Researcher: The target is a Streptomyces protein containing an FR-type FAD-binding domain, and the site spans several strands and neighbouring loops. The binder is an antibody Fv.

Target: MTMTPAEAPSPEVQIVQVDATGTALLAVVVRCLATTRLGARFRCSSPDGQAVDLVLAEIRRYPQVPVDEVDPPHGARLVLTGAGADDLHFKPGDVLRGTNPTP

Starting binder: VH: QVQLVQSGAEVKKPGASVKVSCKASGYTFTDYSIHWVRQAPGQGLEWMGYIKPNNGSAKYNEKFRGKATMTSDTSASTAYMELSSLRSDDTAVYYCARFESKPKLTYYWGQGTTVTVSS VL: DIVMTQSPSTLSASVGDRVTITCKASQDVYNFLAWYQQKPGKAPKLLISDATSLQSGVPSRFSGSGSGTEFTLTISSLQPDDFATYFCQQYYSSSFTFGQGTKLEIK

Structure prediction before any mutation:
């Protein structure tokens, strides 16, 4: 028997501030729009059309406490990793939507 | 349209417990958390915690851990908050509220439930 | 917890006045800041979210500004209906915290 309705299944965050960008790392402050869990994956496209897969490697909440998830409407600092992260030009207001890891 | 309707006022003696209900309508109950906020007479608002109806998990403000128990009944689209071992300083109006983030922060508040604890 | 401090605690003003209420957070809350209006015996009413975003149905004389640790609610031309208590709230952290409130009295 499958339980329905399920919790909103797709993680979703809105960029509030970009703290750092490296070749394989993106550090951001986000507003949580849907429950987002550690290990979530976000598929992104660079301006030249190359796919960049980001993995949520770290979630920190006030006061810099590492946590396994964040829920709406709260904020968190995220570290996302993936080759080509510095080719993404995220700005405040941009929305990332992805897939949470299976339990 | 989203509506949260709370149970009526309660008068209790110290040491008793009370269970406040919050019936939701106008949306899919299991899609959103229900938050509880209290307001003592002449005081500001104080967040108590929330319940996630989809899986029954709750998160509490540490001040209320052990005092408040938050539950829900998905078949009745109703959230509950039970306060145990009531004291006179638990006298307050208790609100349930639904919060959502998209497209932007939106709040829907219940009308409030006055709990009076007379010593 | 993130402490939210409002000023002033009480404000007396006349119809037509421009009034400002300030809210200071004990640490950076970015734009995770809401303003509420509450009248006696009523549930709070959300006026502004995300520091500056006016809610649907709220008169345009209300505006919010600020980010980070300092925020302001402004009423550009005070009306008799604006008599109420106003408070700010941060929602950056999972433990919501509210300012202590500002009572706006209309002469």
């Amino acid at each position: 028997m499958t339980m329905t309705p399920a919790e909103a299944p797709s993680p979703e965050v809105q960029i509030v501030q970009v703290d750092a960008t490296g070749t394989a790392l993106l550090a951001v402050v986000v507003r949580c729009l849907a429950t987002t869990r550690l290990g979530a994956r976000f598929r992104c496209s660079s301006p030249d059309g190359q796919a960049v897969d980001l993995v949520l490697a770290e979630i920190r909440r006030y006061p810099q406490v590492p946590v396994d998830e964040v829920d709406p409407p709260h904020g968190a600092r995220l570290v996302l990793t993936g080759a080509g992260a510095d080719d993404l030009h995220f700005k405040p207001g941009d929305v990332l939507r992805g897939t949470n890891p299976t339990p | 349209q989203v509506q949260l309707v709370q149970s009526g006022a309660e008068v209790k003696k110290p040491g008793a417990s009370v269970k406040v209900s919050c019936k939701a309508s106008g949306y899919t109950f299991t899609d959103y958390s229900i938050h509880w906020v209290r307001q003592a007479p002449g005081q500001g608002l104080e967040w108590m915690g929330y319940i996630k109806p989809n899986n029954g998990s709750a998160k509490y403000n540490e001040k209320f851990r052990g005092k408040a128990t938050m539950t829900s009944d998905t078949s009745a689209s109703t959230a509950y908050m039970e306060l145990s071992s009531l004291r006179s300083d638990d006298t307050a109006v208790y609100y349930c509220a639904r919060f959502e983030s998209k497209p932007k922060l939106t709040y829907y508040w219940g009308q409030g439930t006055t709990v009076t604890v007379s010593s | 917890d993130i402490v939210m401090t409002q000023s002033p605690s009480t404000l007396s003003a006349s119809v037509g006045d421009r009034v400002t209420i300030t809210c200071k957070a004990s640490q950076d809350v970015y734009n995770f800041l809401a303003w509420y209006q509450q009248k006696p015996g009523k549930a709070p009413k959300l006026l502004i979210s995300d520091a500056t975003s006016l809610q649907s149905g709220v008169p345009s004389r209300f505006s919010g500004s600020g980010s980070g640790t300092e925020f302001t609610l402004t009423i550009s031309s005070l009306q008799p209906d604006d008599f109420a208590t106003y408070f700010c709230q941060q929602y950056y952290s999972s433990s919501f915290t509210f300012g202590q409130g500002t009572k706006l009295e209309i002469k």

Modeller: Every structure and binding change here is computed, not measured. HC and LC mark the binder's heavy and light chains, each numbered sequentially; unprefixed residues are the target's.

Researcher: The starting binder is our template. LC N31 hydrogen-bonds to R31, and LC F32 rests against V16, R31, H74 and G75. With LC N31G and LC F32I, does binding drop?

Modeller: No, predicted binding holds steady, and the template stays. Glycine makes no lasting contact and isoleucine keeps only R31. New R31 contacts from HC S101 and LC D50 may compensate.

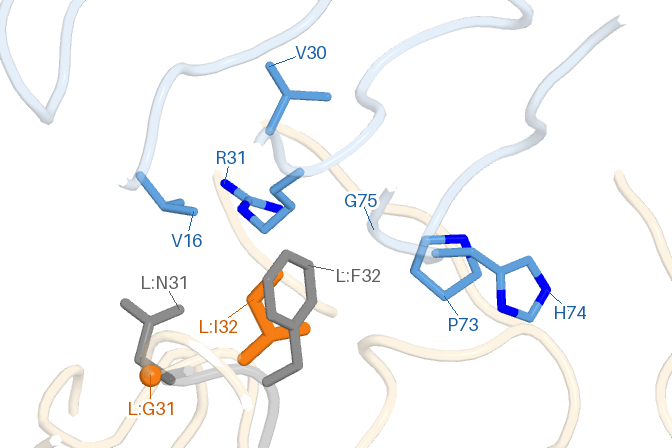
LC N31G and LC F32I near V16, R31 and H74, with old side chains gray, new ones orange and target residues blue. These views use one predicted model apiece and draw its polar contacts as dashes; a bond that most other predictions lack is treated as absent in the text.

Researcher: LC S94 touches H74. How does LC S94D affect affinity?

Modeller: Predicted affinity increases, making this the template. Aspartate keeps H74 and adds a salt bridge to R61, which probably explains the gain.

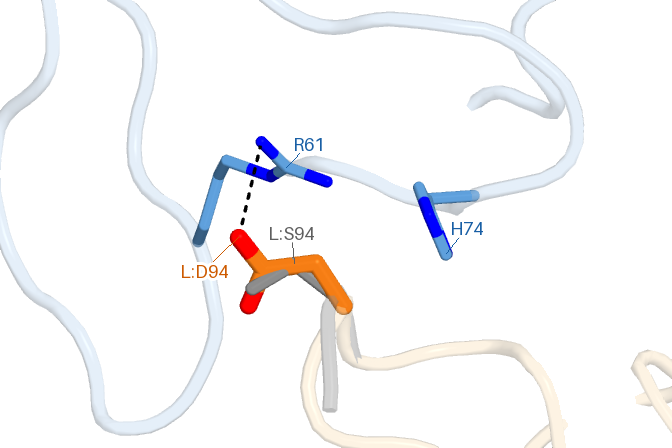
LC S94D beside R61 and H74.

Researcher: LC Y92 and LC S93 lie against Y62, with backbone hydrogen bonds to G75 and H74 respectively. Verdict on LC Y92R with LC S93K?

Modeller: Strongly detrimental in the prediction, with no reliable placement of the binder. Losing a ring and adding positive charges near target arginines could both hurt.

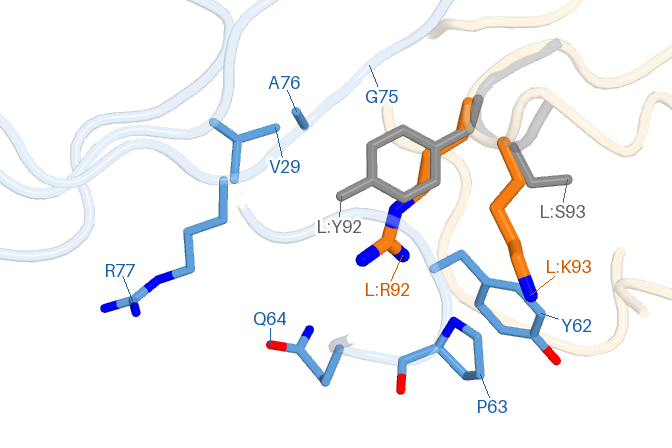
LC Y92R and LC S93K, overlaid on the template's pose, near Y62, G75 and R77.

Researcher: HC K52 forms salt bridges with E69 and D71; HC K102 pairs with E12 and touches L33. Does HC K52N with HC K102G raise, lower or preserve binding?

Modeller: It lowers modelled binding. Those bridges vanish and glycine only grazes L33. Lost charge pairing is a plausible cause, though neither swap is isolated.

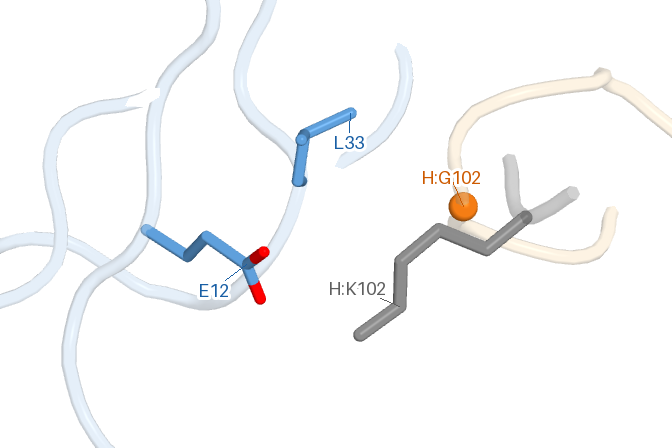
HC K102G beside E12 and L33.

Researcher: LC D94 touches H74 and pairs with R61. Judge LC D94R: does binding drop?

Modeller: Yes, predicted binding drops. Arginine gives up both contacts and sits near positive R61, suggesting repulsion with nothing to offset it in this template.

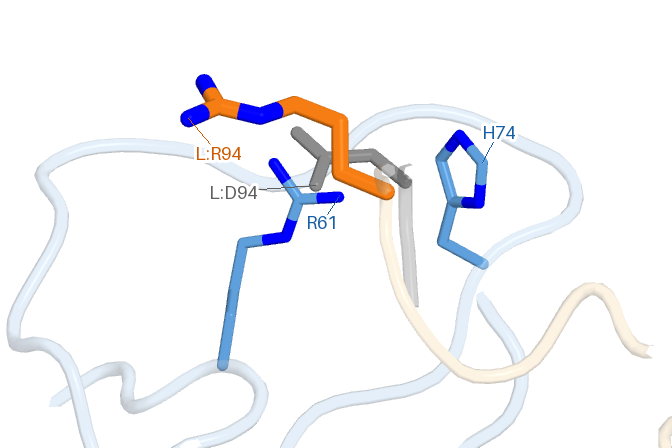
LC D94R beside R61 and H74.

Researcher: Back to HC K52, paired with E69 and D71, and HC K102, on E12 and L33. Evaluate HC K52N with HC K102Y.

Modeller: Computed affinity decreases sharply, and the binding arrangement is uncertain. The same asparagine cost less alongside glycine, so tyrosine may be too bulky here.

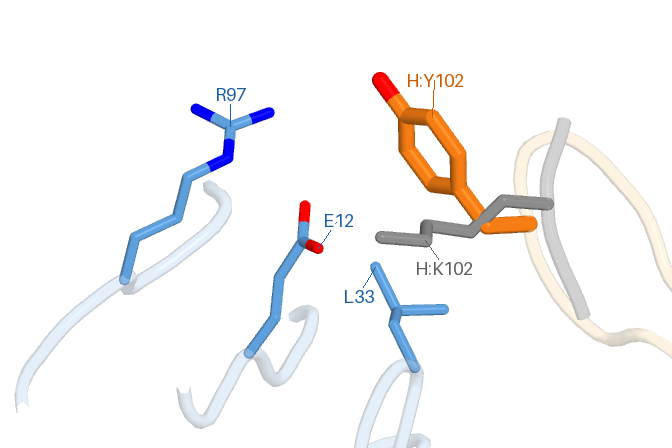
HC K102Y near E12, L33 and R97.

Researcher: LC D50 forms a salt bridge with R31, as LC D94 does with R61. Verdict on LC D50W with LC D94Q?

Modeller: Predicted to be highly detrimental, without a dependable structure. Both swaps remove an arginine's acidic partner, a likely cost.

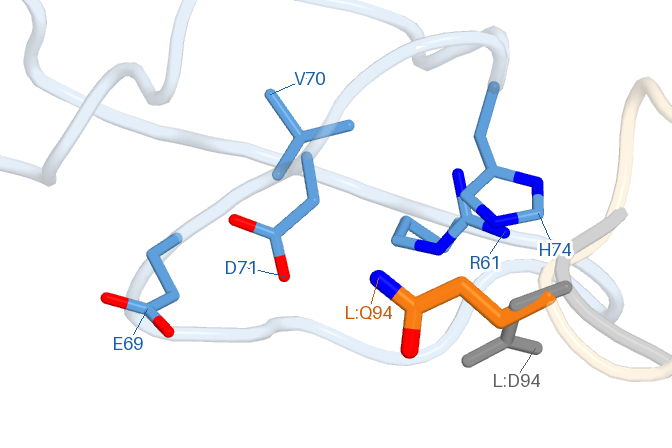
LC D94Q near R61, D71 and H74.

Researcher: LC Y30 covers V16, Q17 and V29, while LC F32 meets V16, R31, H74 and G75. Does LC Y30S with LC F32L raise, lower or preserve binding?

Modeller: It greatly lowers expected binding, leaving the pose unresolved. An earlier variant tolerates losing the LC F32 ring, so I suspect serine uncovers the valines, though leucine may also fit poorly.

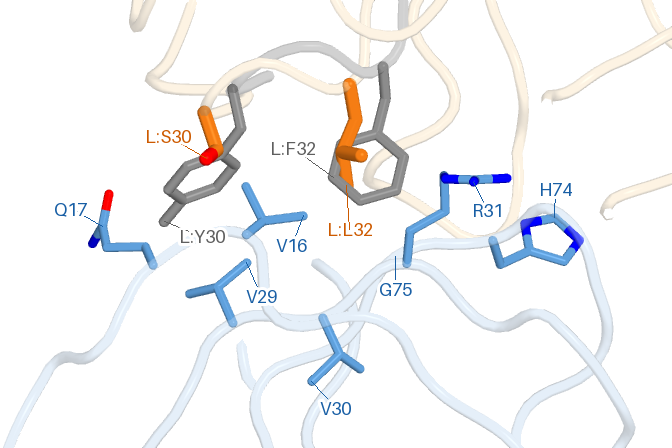
LC Y30S and LC F32L near V16, Q17, V29 and R31.

Researcher: HC S101 touches L33; LC S93 contacts Y62 and H74. With HC S101K and LC S93I, does binding drop?

Modeller: Yes, steeply in the model. Both positions keep their contacts, isoleucine adds R61, and LC Y30 loses V16. These small shifts don't explain so large a fall.

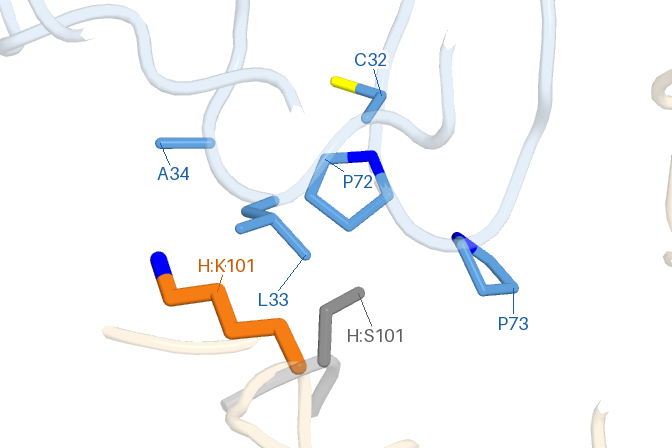
HC S101K near L33, P72 and P73.

Researcher: LC D50 lies against R31 and pairs with its charge. Evaluate LC D50W alone.

Modeller: Predicted affinity decreases greatly. Tryptophan still touches R31, but the salt bridge goes, as does the hydrogen bond from LC N31. Bulk apparently cannot replace charge here.

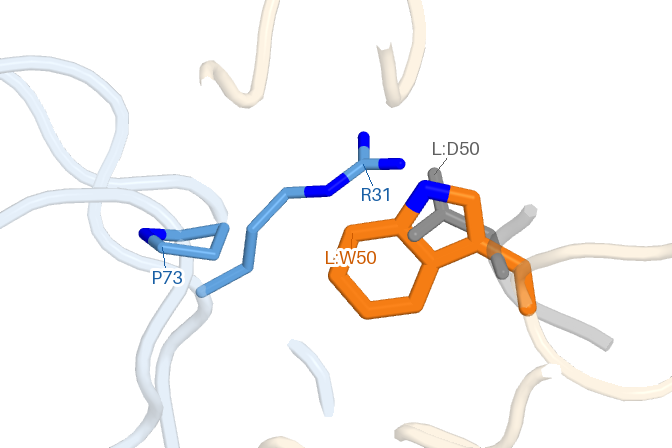
LC D50W beside R31 and P73.

Researcher: HC K52 pairs with E69 and D71; LC F32 contacts V16, R31, H74 and G75. Verdict on HC K52Y with LC F32I?

Modeller: Beneficial in the prediction, so both enter the template. Tyrosine has no stable contact, and isoleucine keeps V16 and R31. LC N31 loses its R31 bond, but HC S101 gains hydrogen bonds to R31 and the L33 backbone. The smaller isoleucine may let the interface resettle, though neither swap earns sole credit.

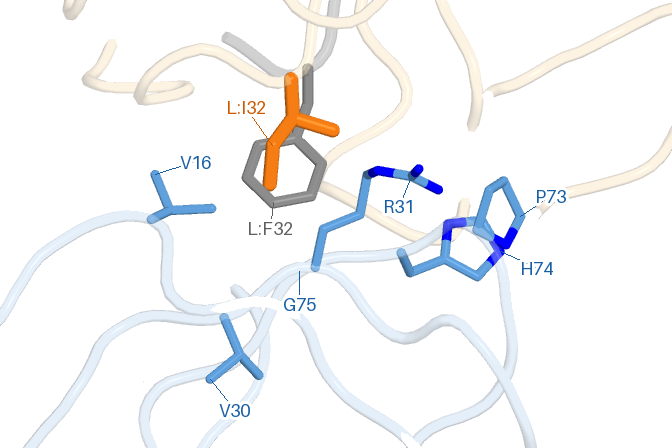
LC F32I near V16, R31 and H74.

Researcher: Besides those bonds, HC S101 touches P72 and P73; LC Y92 rests on Y62 and G75. Does HC S101K with LC Y92M raise, lower or preserve binding?

Modeller: It lowers predicted binding severely, and no trustworthy pose emerges. Lysine may crowd the serine's niche, while methionine lacks tyrosine's flat face.

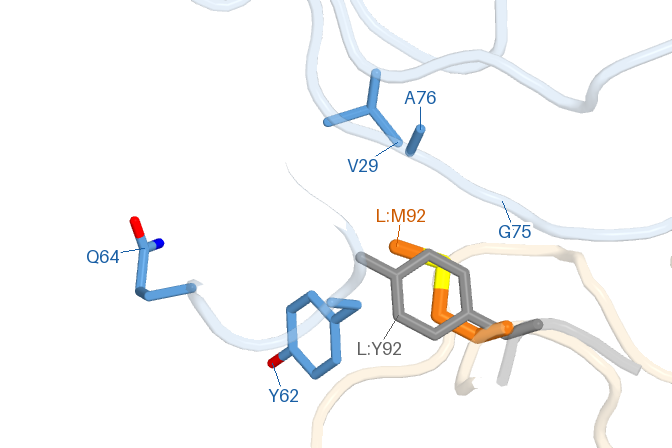
LC Y92M near Y62, G75 and A76.

Researcher: In this template LC D94 touches only H74, and LC F96 meets P73 and H74. Judge LC D94R with LC F96A: does binding drop?

Modeller: No, predicted binding climbs, and both swaps join the template. Arginine remains near R61 but now forms a salt bridge with D71, while alanine just brushes H74. HC K59 also pairs with E69, and LC Y92 reaches A76. Removing the ring may give arginine room, and the earlier loss of HC K52 may leave D71 available.

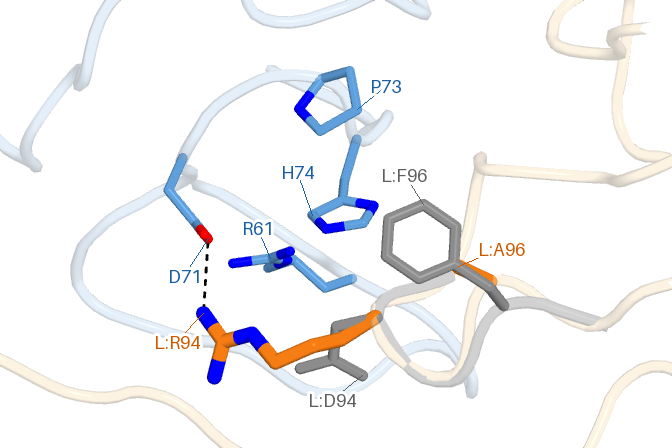
LC D94R and LC F96A near R61, D71, P73 and H74.

Researcher: LC I32 sits against V16 and R31; LC R94 pairs with D71. Evaluate LC I32D with LC R94Q.

Modeller: Modelled affinity decreases sharply, with no credible docking. Aspartate probably suits the greasy V16 surface poorly, and glutamine cannot form the salt bridge.

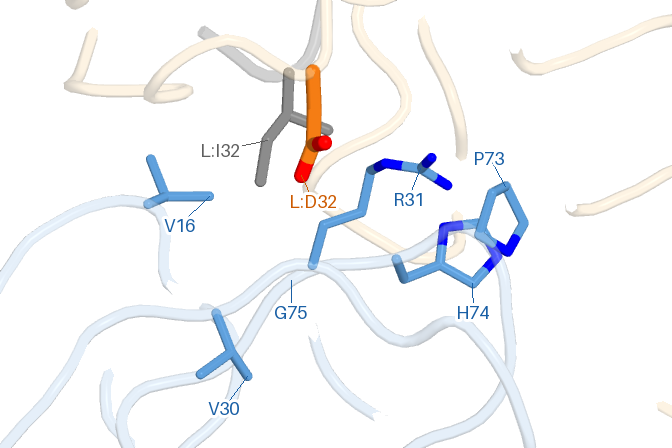
LC I32D, overlaid on the template's pose, near V16 and R31.

Researcher: HC K59 pairs with E69. Verdict on HC K59R?

Modeller: Neutral in the prediction, so lysine stays. Arginine makes the same bridge, suggesting either positive side chain serves.

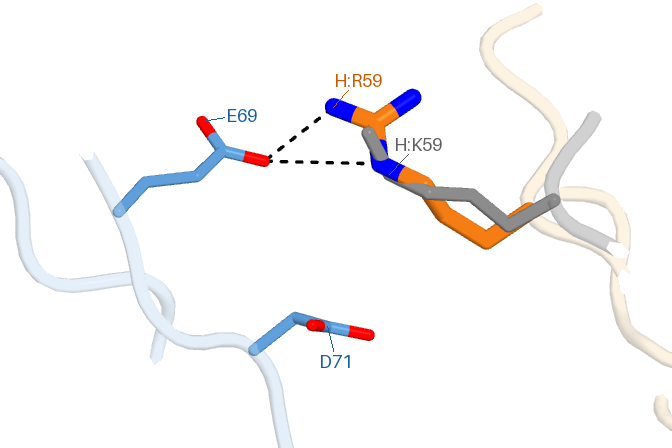
HC K59R beside E69 and D71.

Researcher: HC K59 holds E69, and LC Y92 covers Y62, G75 and A76. Does HC K59N with LC Y92L raise, lower or preserve binding?

Modeller: It greatly lowers computed binding. Asparagine loses E69; leucine keeps Y62 and the G75 backbone bond but loses A76. The missing charge and reduced packing may both contribute.

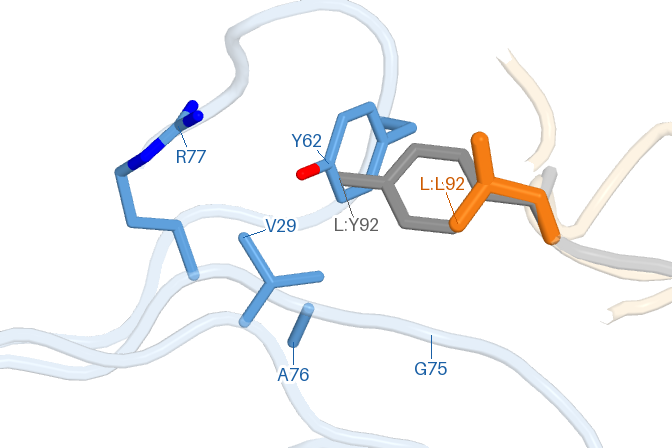
LC Y92L near Y62, G75 and A76.

Researcher: HC N54 has no persistent target contact; LC I32 touches V16 and R31. With HC N54S and LC I32F, does binding drop?

Modeller: Yes, predicted binding drops. Serine stays unengaged. Phenylalanine regains H74 and G75, and LC N31 bonds to R31 again, but HC S101 and LC Y91 lose R31. The ring may hinder their approach, though the heavy-chain swap could matter too.

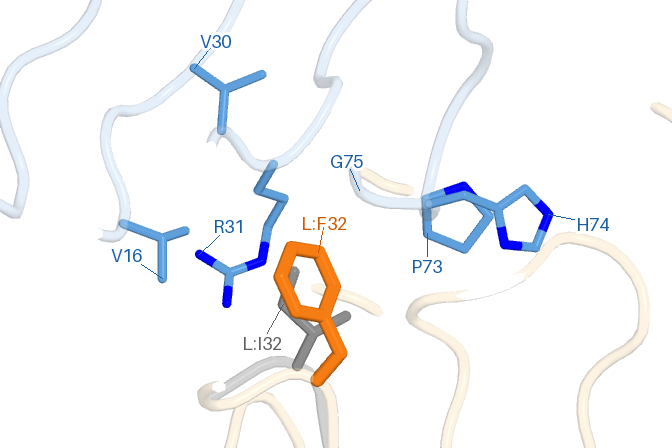
LC I32F near V16, R31, H74 and G75.

Researcher: Which design is best overall?

Modeller: The template carrying HC K52Y, LC F32I, LC S94R and LC F96A, predicted to bind far better than the start.

Final binder: VH: QVQLVQSGAEVKKPGASVKVSCKASGYTFTDYSIHWVRQAPGQGLEWMGYIYPNNGSAKYNEKFRGKATMTSDTSASTAYMELSSLRSDDTAVYYCARFESKPKLTYYWGQGTTVTVSS VL: DIVMTQSPSTLSASVGDRVTITCKASQDVYNILAWYQQKPGKAPKLLISDATSLQSGVPSRFSGSGSGTEFTLTISSLQPDDFATYFCQQYYSRSATFGQGTKLEIK

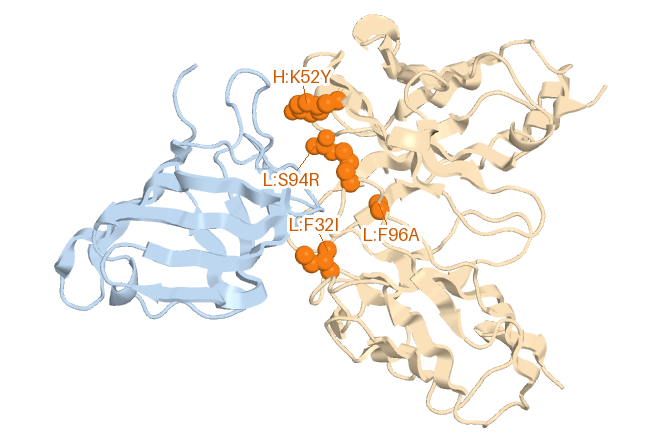
The final complex, with the target pale blue, the binder pale orange and side chains differing from the start as orange spheres.

Researcher: What does this target want from a binder?

Modeller: The predictions favor matched charges: acidic LC D50 for R31, lysine or arginine at HC 59 for E69, and HC K102 for E12. LC 94 depends on its surroundings: aspartate suits R61 in the starting binder, whereas arginine reaches D71 alongside the other retained swaps.

For packing, they favor aromatic LC Y30 over V16 and V29, aromatic LC Y92 against Y62 and G75, hydrophobic isoleucine at LC 32, and small, hydrogen-bonding HC S101. The backbone of LC 91 to 93 holds H74 and G75.

They disfavor tryptophan at LC 50 and, less certainly because the swaps come paired, lysine at HC 101, tyrosine at HC 102, aspartate at LC 32, and removing the ring of LC Y30 or LC Y92.